The binder covered a helical surface of a nucleotide pyrophosphohydrolase from an unclassified Candidatus Epulonipiscium, where acidic side chains lay among aromatic and aliphatic ones. The binder was a nanobody of 118 residues. All structures and binding outcomes here were predicted by computer, and none was measured.

Target sequence, possibly one domain of the protein: MNEDIIEVRNDLINYLPKLEKGLTSILNKFKNEKESKAFSELTDALEGFTWILNVTQIIEPDLIDIFEFNEILETLLDAIENKDIETISDVIEFELIDLVIQWQEELETEE

Starting nanobody: QVQLQESGGGLVQAGGSLRLSCAASGTFIFAFYTGWYRQAPGKERELVAGIDFLGVTDYADSVKSRFTISRDNAKNTVYLQMNSLKPEDTAVYYCAAIRPPWDGPDYWGQGTQVTVSS

Predicted complex (target, then binder):
Amino acid sequence: MNEDIIEVRNDLINYLPKLEKGLTSILNKFKNEKESKAFSELTDALEGFTWILNVTQIIEPDLIDIFEFNEILETLLDAIENKDIETISDVIEFELIDLVIQWQEELETEE
Amino acid sequence: QVQLQESGGGLVQAGGSLRLSCAASGTFIFAFYTGWYRQAPGKERELVAGIDFLGVTDYADSVKSRFTISRDNAKNTVYLQMNSLKPEDTAVYYCAAIRPPWDGPDYWGQGTQVTVSS
């Protein structure tokens, strides 16, 4: 395995738990009426997901079901545009966090 | 091990041009936010230009329109094209790379001196 691929793969493995915690923080901030900060952190999380998509195309091209993820993203972006906090929270809690956990588990089983 | 190596610094007359290079090894540079920073004598280090993993660029106001950051993924290298150089641009220029979640530079090069004479 290429040393450069191994290093980026390790970066991904180390980042995913941080993204998971960030998503949980966003949920808590929406529940505690800290919406402005929650939206700012959500922007950071979206950049994180975009980074994951970019690097996995090279290092783990089969990890992410791109069609599934794009549908989730479209739902999330529509909810963000409408400031539909209930839908944003549901997508984070029941879709995005589960995906991040799944990716962590799949990366652990592939050596 | 990730390493960044700058090159292309030197002495140039005002109005001249230089091109700095930042060659990365031990990783793929596309996986980072890469920034050029500079530090003049007696001053704090400041961000001059950055390029993120999508290729989106950002510039300090003082260098906007004169400097251009770019990336060549095949060569694993980030460039800073510096045109219309001024004596105020005299500094040591550093390449830096930032991992997610982008809290601040994780890797620094050793720096390359740029001196602009009037």

Residues are numbered sequentially along each chain, without an antibody numbering scheme. Each round made substitutions in the template, the best binder up to that point, and was judged against it.

At the start, the binder's CDR1 loop lay against Asp4, Glu7, Val8 and the Val55–Ile58 patch of the target. CDR2 met the target's Thr50, and CDR3 reached its Asp11, Tyr15, Lys18 and Glu47. All three loops touched the target's Trp51.

## Round 1: positions 30 and 100

Phenylalanine 30 was changed to alanine in CDR1, and proline 100 to serine in CDR3. The phenylalanine had rested on the target's Val55 and Ile58, the proline on its Tyr15 and Trp51.

The pair was predicted to render the binder far less potent than the template. No reliable pose emerged. Both substitutions removed nonpolar surface, a plausible cause, but their effects could not be separated.

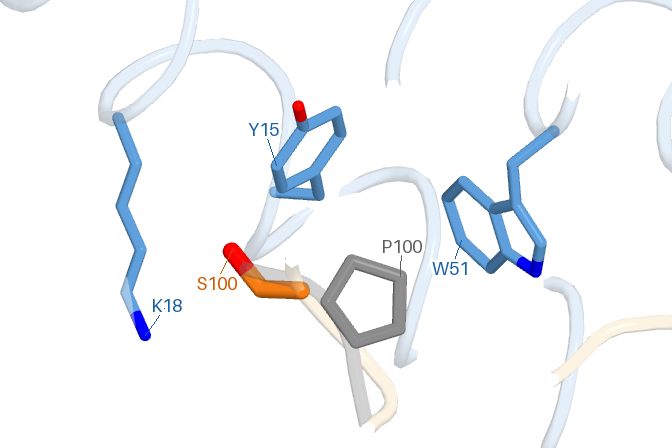
Proline 100 to serine near target Tyr15, Lys18 and Trp51, with the old side chain gray, the new one orange and target residues blue. Only one of the repeated predictions is pictured each time, with dashes for its possible hydrogen bonds; the discussion ignores those that don't recur across predictions.

## Round 2: position 102

Tryptophan 102, a CDR3 residue lying against the target's Glu47, Gly48 and Trp51, was changed to glycine.

Carrying this substitution, the binder was expected to be much weaker than the template. It could not be placed with confidence. Glycine has no side chain, and presumably nothing in this binder made up for the missing ring.

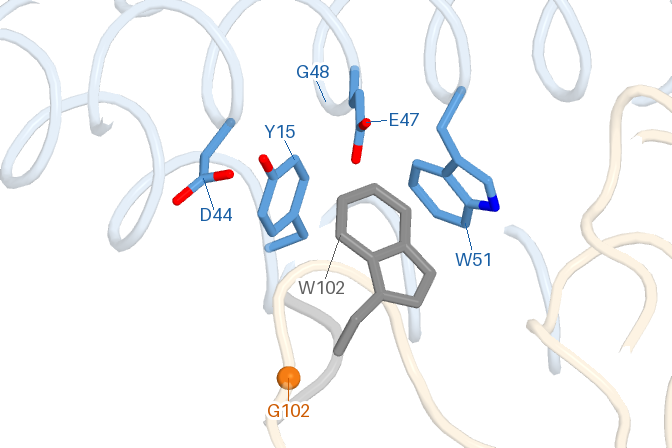
Tryptophan 102 to glycine, laid onto the earlier pose, near target Glu47, Gly48 and Trp51.

## Round 3: position 27

Threonine 27 was changed to serine in CDR1. The threonine had touched the target's Glu7 and made a backbone hydrogen bond to its Asp4.

As a result, predicted affinity was lost, and the pose became uncertain. Serine keeps the hydroxyl and lacks only a methyl group, which may have mattered in this particular template, though no contacts were available to show how.

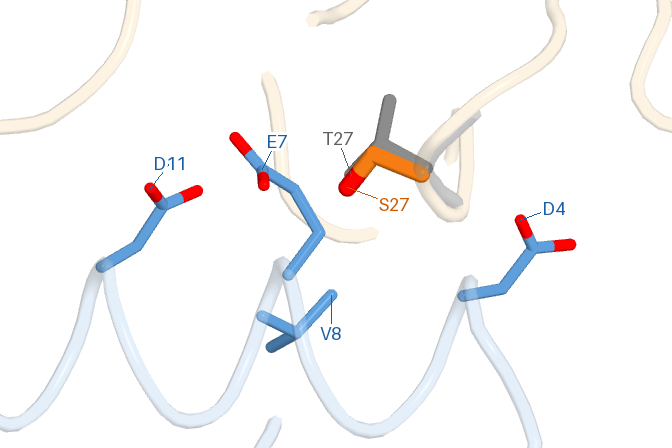
Threonine 27 to serine near target Asp4, Glu7, Val8 and Asp11.

## Round 4: positions 29 and 102

Isoleucine 29 was changed to arginine in CDR1, and tryptophan 102 to glycine. The isoleucine had no lasting target contact, while the tryptophan lay against the target's Glu47, Gly48 and Trp51.

The pair was modelled as making the binder more potent, and it became the template. Arg29 only grazed the target's Ile58, and Gly102 held no stable contact. The pose shifted: the binder's Thr27 and Phe30 gained the target's Val8, and Thr27 traded its hydrogen bond to Asp4 for packing. The binder's Val2 left Glu7, and its Phe28 left Asp4.

Comparison with round 2 showed that Arg29 rescued the glycine variant. Its own contact did not explain this, although added positive charge may have suited the acidic target.

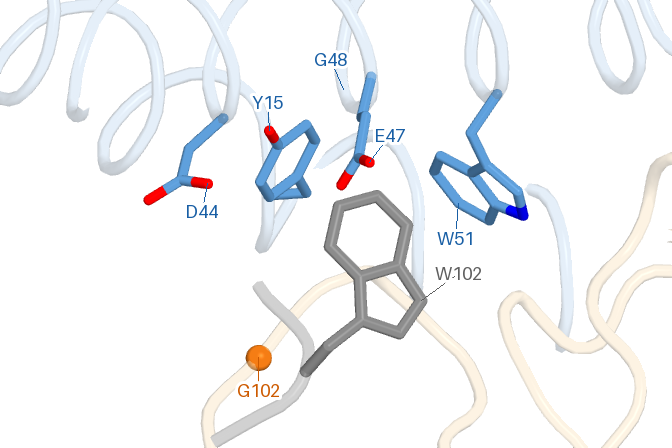
Tryptophan 102 to glycine near target Tyr15, Glu47, Gly48 and Trp51.

## Round 5: positions 30 and 32

In CDR1, phenylalanine 30 was changed to alanine and phenylalanine 32 to leucine. Phe30 had packed against the target's Val8, Val55, Ile58 and Ile59, with a backbone hydrogen bond to Trp51. Phe32 had covered the target's Glu47 and Trp51.

With both substitutions, the binder was predicted to be far weaker and had no dependable pose. Losing two aromatic rings probably left the hydrophobic surface poorly covered, though either loss could have dominated.

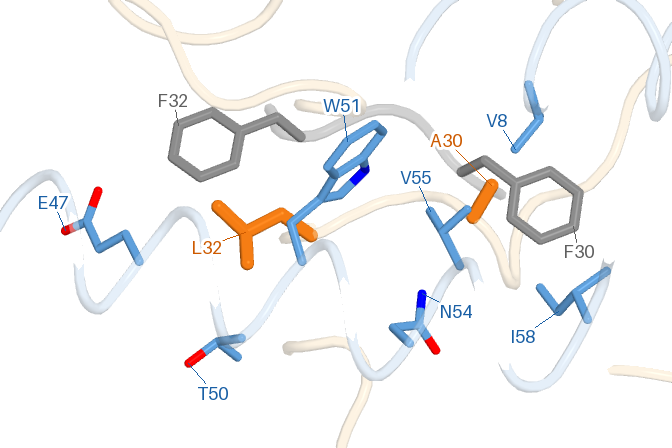
Phenylalanine 30 to alanine and phenylalanine 32 to leucine near target Val8, Glu47, Trp51, Val55 and Ile58.

## Round 6: positions 98 and 100

In CDR3, isoleucine 98 was changed to arginine and proline 100 to isoleucine. Ile98 had no persistent target contact, and Pro100 sat against the target's Asp11, Tyr15 and Trp51.

The result was a large gain in computed affinity, and both substitutions were carried forward. Ile100 kept the proline's partners and added the target's Lys18, while the binder's Pro101 gained Gly48. Arg98 formed no steady contact. Fuller packing at 100 or long-range attraction from the arginine may have helped, but neither was tested alone.

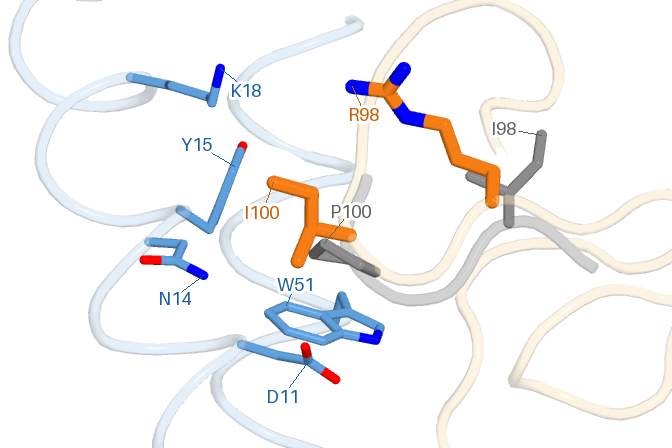
Proline 100 to isoleucine and isoleucine 98 to arginine, with target Asp11, Tyr15, Lys18 and Trp51.

## Round 7: position 27

Threonine 27, which now packed only against the target's Asp4, was changed to serine.

This was predicted to render the binder more potent, and Ser27 joined the template. It touched the target's Asp4 and Glu7, hydrogen bonding to the first through the backbone and also to the second. The binder's Leu54 gained Thr50, while its Phe30 lost Ile59. The same substitution had been unfavorable in round 3, so the smaller side chain apparently paid off only in the altered template.

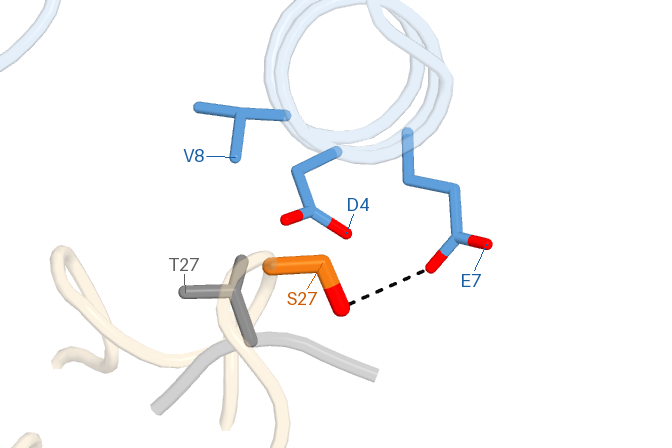
Threonine 27 to serine near target Asp4, Glu7 and Val8.

## Round 8: position 54

Leucine 54, a CDR2 residue resting on the target's Thr50, was changed to serine.

Carrying Ser54, the binder was expected to be weaker than the template. The contact with Thr50 lapsed, probably because serine was too short and polar to replace the leucine's packing.

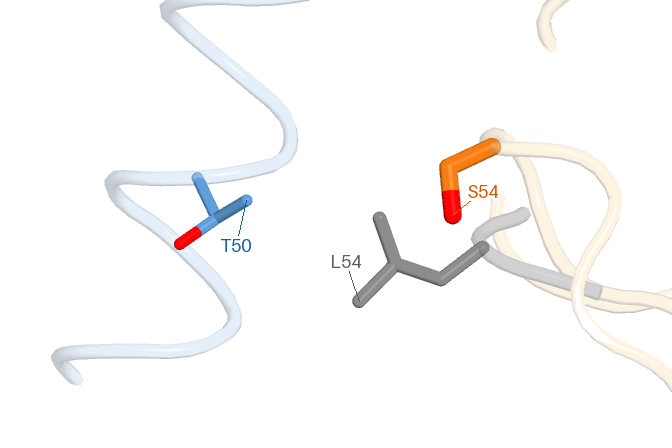
Leucine 54 to serine near target Thr50.

## Round 9: position 26

Glycine 26 was changed to aspartate in CDR1, where it had just brushed the target's Asp4.

Modelled affinity fell as a result. The new carboxylate lay close to that of the target's Glu7, making repulsion between the negative charges the likely cause.

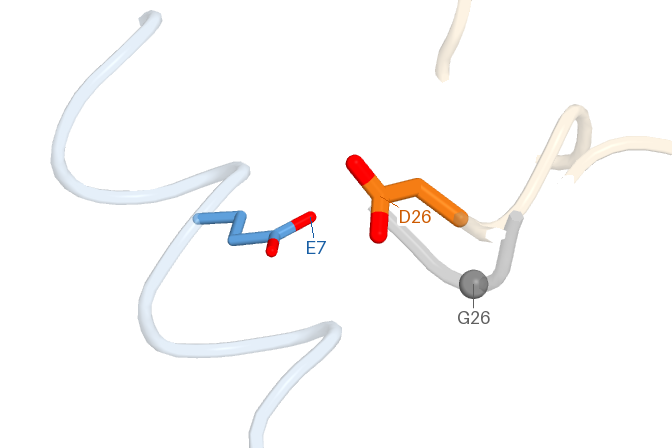
Glycine 26 to aspartate near target Glu7, with the old binder laid onto the new pose.

## Round 10: positions 30 and 52

Phenylalanine 30 was changed to histidine, and aspartate 52 in CDR2 to serine. Phe30 had spanned the target's Val8, Asn54, Val55 and Ile58, with its backbone bonded to Trp51. Asp52 had sat near the target's similarly charged Glu47.

Together they were predicted to make the binder less potent. His30 kept only Val8 and the backbone bond, and Ser52 had no regular contact. The packing lost with the smaller, more polar ring may have outweighed any relief from repulsion.

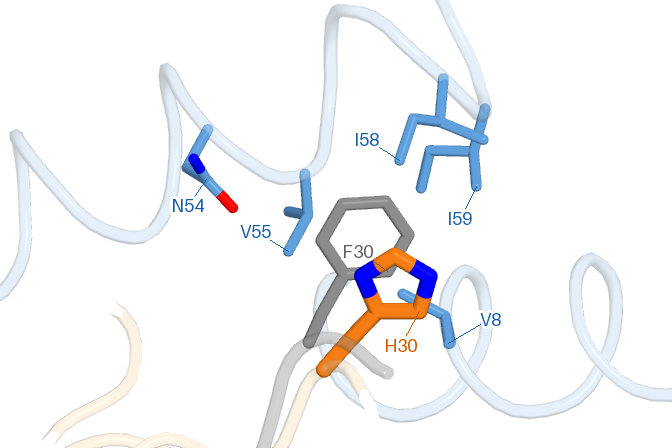
Phenylalanine 30 to histidine near target Val8, Asn54, Val55 and Ile58.

## Round 11: positions 27 and 100

Serine 27 was changed to aspartate, and isoleucine 100 to proline. The serine had hydrogen bonded to the target's Asp4 and Glu7, and the isoleucine had packed against its Asp11, Tyr15, Lys18 and Trp51.

With this pair, the binder was computed to be much weaker. Asp27 scarcely reached Asp4, and Pro100 lost Tyr15 and Lys18. New backbone bonds, from the binder's Gln1 to Glu7 and its Arg99 to Trp51, did not compensate. An acid facing acids and reduced packing could both have contributed.

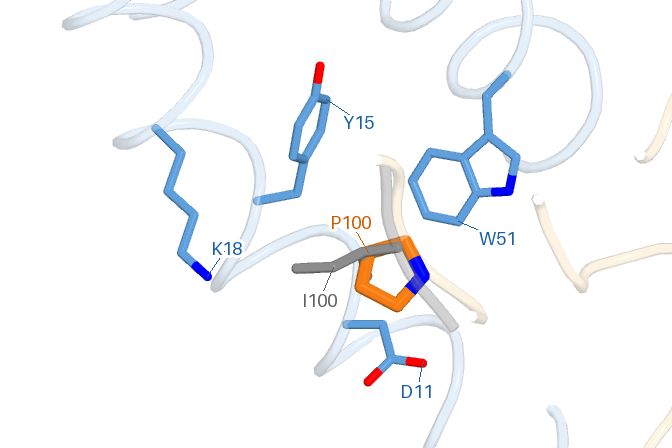
Isoleucine 100 to proline near target Asp11, Tyr15, Lys18 and Trp51.

## Round 12: positions 30 and 32

Phenylalanine 30 was changed to tyrosine, and phenylalanine 32 to arginine. The first had covered the target's Val8, Asn54, Val55 and Ile58, the second its Glu47 and Trp51.

Predicted affinity dropped sharply as a result. Tyr30 lost Asn54 and Val55, while Arg32 formed a salt bridge with Glu47 but left Trp51. The new charge pair apparently could not repay the packing lost across both positions.

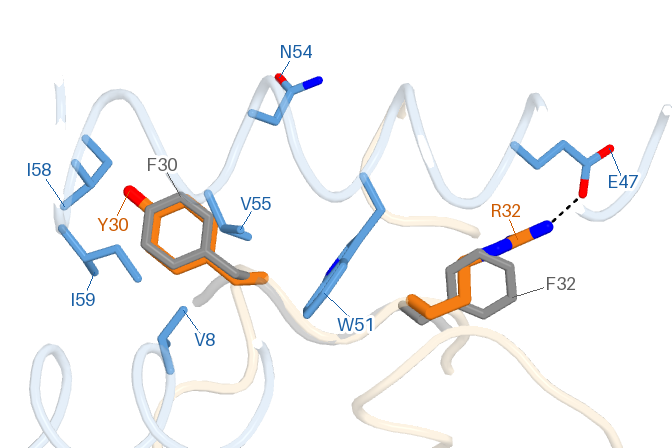
Phenylalanine 30 to tyrosine and phenylalanine 32 to arginine near target Val8, Glu47, Trp51, Val55 and Ile58.

## Round 13: positions 31 and 101

Alanine 31 was changed to isoleucine in CDR1, and proline 101 to arginine in CDR3. The alanine had lightly touched the target's Trp51, and the proline had packed against its Tyr15 and Trp51.

The pair was expected to render the binder far less potent, and no trustworthy pose was found. Larger side chains may have crowded Trp51, or the loop may have needed proline's rigidity.

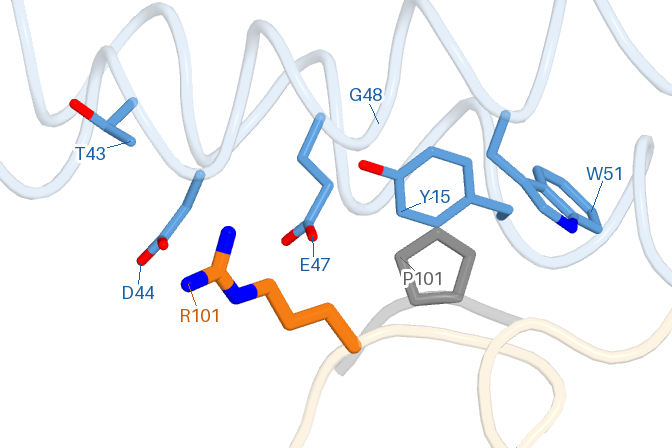
Proline 101 to arginine, laid onto the earlier pose, near target Tyr15, Glu47, Gly48 and Trp51.

## Round 14: positions 27 and 99

Serine 27 was changed to arginine, and arginine 99 in CDR3 to asparagine. Ser27 had hydrogen bonded to the target's Asp4 and Glu7, while Arg99 had formed salt bridges with its Glu7 and Asp11.

Carrying both, the binder was modelled as much weaker. Arg27 took over the salt bridges but lost Asp4, and Asn99 only skimmed Asp11 and Trp51. The binder's Phe30 exchanged Val55 for Ile59. Supplying the same charge from another loop was seemingly no replacement for the original arrangement.

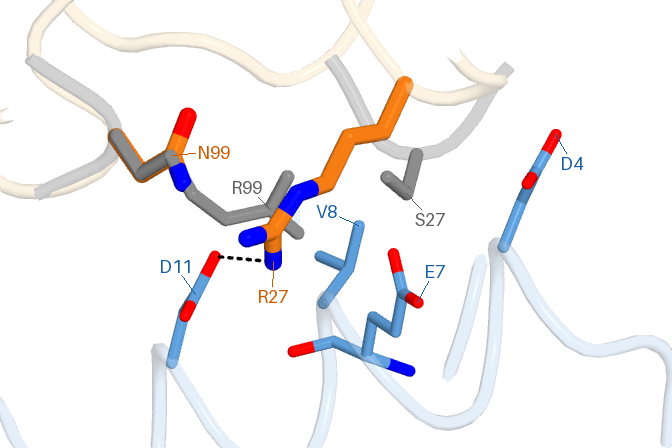
Serine 27 to arginine and arginine 99 to asparagine near target Asp4, Glu7, Val8 and Asp11.

## Round 15: positions 32 and 53

Phenylalanine 32 was changed to arginine, and phenylalanine 53 in CDR2 to leucine. Both had lain against the target's Glu47 and Trp51, with Phe53 also reaching Thr50 and Asn54.

The result was a large loss of computed affinity, with no convincing pose. Removing two aromatic neighbors of Trp51 was a plausible cause, but the share of each was unknown.

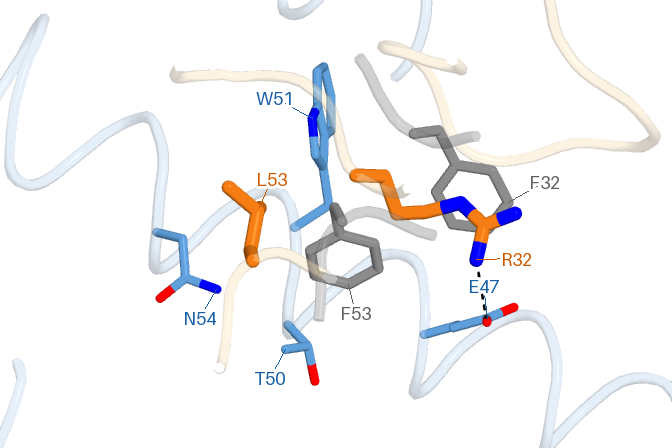
Phenylalanine 53 to leucine and phenylalanine 32 to arginine near target Glu47, Thr50, Trp51 and Asn54.

## Round 16: position 99

Arginine 99, salt bridged to the target's Glu7 and Asp11, was changed to glycine.

This was predicted to render the binder far less potent. Gly99 made only glancing contact with Asp11 and Trp51, and the binder's Ser27 lost its backbone bond to Asp4 and its packing on Glu7. The arginine probably both paired with the acids and steadied CDR1 against the same helix.

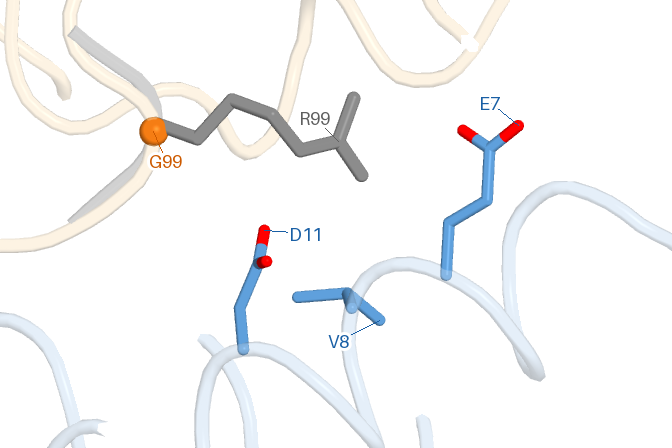
Arginine 99 to glycine near target Glu7, Val8 and Asp11.

## Round 17: positions 31 and 101

Alanine 31 was changed to tyrosine, and proline 101 to valine. Ala31 had grazed the target's Trp51, and Pro101 had rested on its Tyr15 and Trp51.

With these substitutions, the binder was expected to be far weaker. Tyr31 found no stable partner, while Val101 kept the proline's contacts and added Gly48. The binder's Ser27 lost Glu7, and its Arg99 no longer packed against Asp11, suggesting that one or both substitutions had disturbed the fit further away.

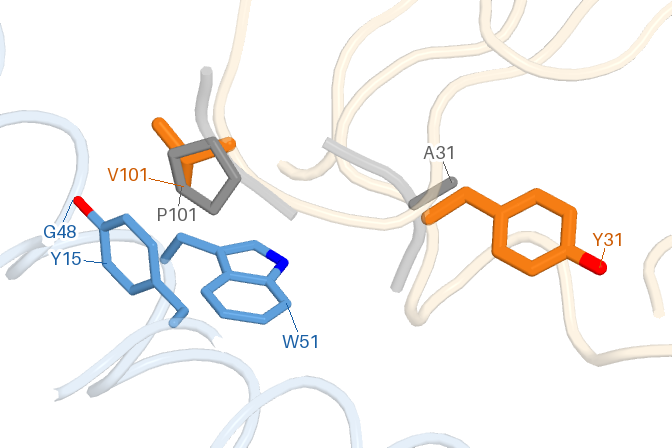
Proline 101 to valine and alanine 31 to tyrosine near target Tyr15, Gly48 and Trp51.

## Round 18: positions 30 and 100

Phenylalanine 30 was changed to valine, and isoleucine 100 to phenylalanine. Phe30 had covered the target's Val8, Asn54, Val55 and Ile58, and Ile100 its Asp11, Tyr15, Lys18 and Trp51.

Modelled affinity fell steeply as a result. Phe100 added the target's Asn14, but Val30 fell short of Asn54 and Ile58, and the binder's Ser27 lost its hydrogen bonds. The shorter residue at 30 may have loosened CDR1, or the ring at 100 may have displaced the binder.

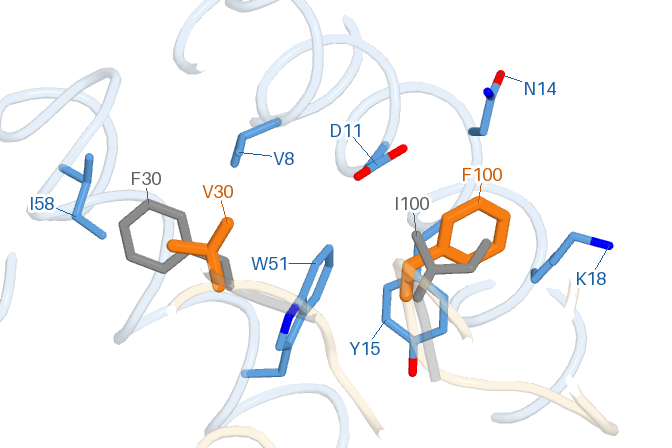
Isoleucine 100 to phenylalanine and phenylalanine 30 to valine near target Val8, Asn14, Tyr15, Trp51 and Ile58.

## Round 19: positions 32 and 100

Phenylalanine 32 was changed to tyrosine, and isoleucine 100 to proline. Phe32 had lain on the target's Glu47 and Trp51, and Ile100 on its Asp11, Tyr15, Lys18 and Trp51.

The pair was predicted to make the binder much less potent. Tyr32 kept its packing and hydrogen bonded to Glu47, but Pro100 lost Lys18 and the binder's Ser27 lost Glu7. The backbone bonds seen in round 11 reappeared. Proline was common to both rounds and so the likelier cause, although it was not isolated.

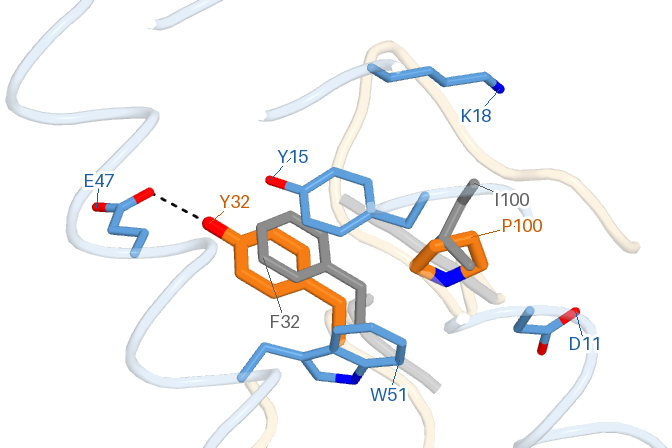
Isoleucine 100 to proline and phenylalanine 32 to tyrosine near target Tyr15, Lys18, Glu47 and Trp51.

## The final design

The best design was the template from round 7: QVQLQESGGGLVQAGGSLRLSCAASGSFRFAFYTGWYRQAPGKERELVAGIDFLGVTDYADSVKSRFTISRDNAKNTVYLQMNSLKPEDTAVYYCAARRIPGDGPDYWGQGTQVTVSS

It carried threonine 27 to serine, isoleucine 29 to arginine, isoleucine 98 to arginine, proline 100 to isoleucine and tryptophan 102 to glycine. It was predicted to bind far better than the starting nanobody, with a confidently modelled interface.

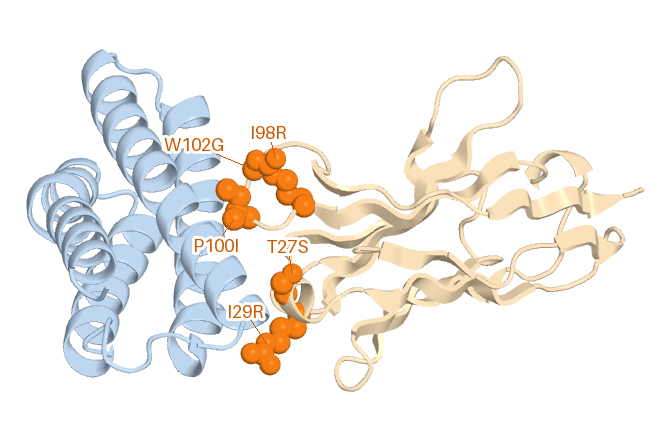
The final complex, with the target pale blue, the binder pale orange and the side chains that differ from the start as orange spheres.

## What the target wanted

At the target's acidic helix, the predictions favored arginine at binder position 99, paired with Glu7 and Asp11. They also favored a small hydrogen-bonding serine at 27, but only in the later template.

Around the target's Trp51, they favored nonpolar packing: phenylalanine at 30 for the Val8, Val55 and Ile58 patch, phenylalanines at 32 and 53, isoleucine at 100 reaching Tyr15 and Lys18, and proline at 101. These preferences rested on paired substitutions, whereas the value of leucine at 54, against Thr50, was tested alone. The favored design also had arginines at 29 and 98 despite their scant contacts, and glycine at 102 was tolerated only alongside Arg29.

The predictions argued against acidic residues at 26 or 27, against removing or relocating Arg99, and against variants that enlarged Ala31 while replacing Pro101. They also disfavored variants that gave up aromatic packing, even when a salt bridge was gained or a repulsion relieved. The binder's Asp52 remained close to the target's Glu47, and whether replacing it alone would help was left untested.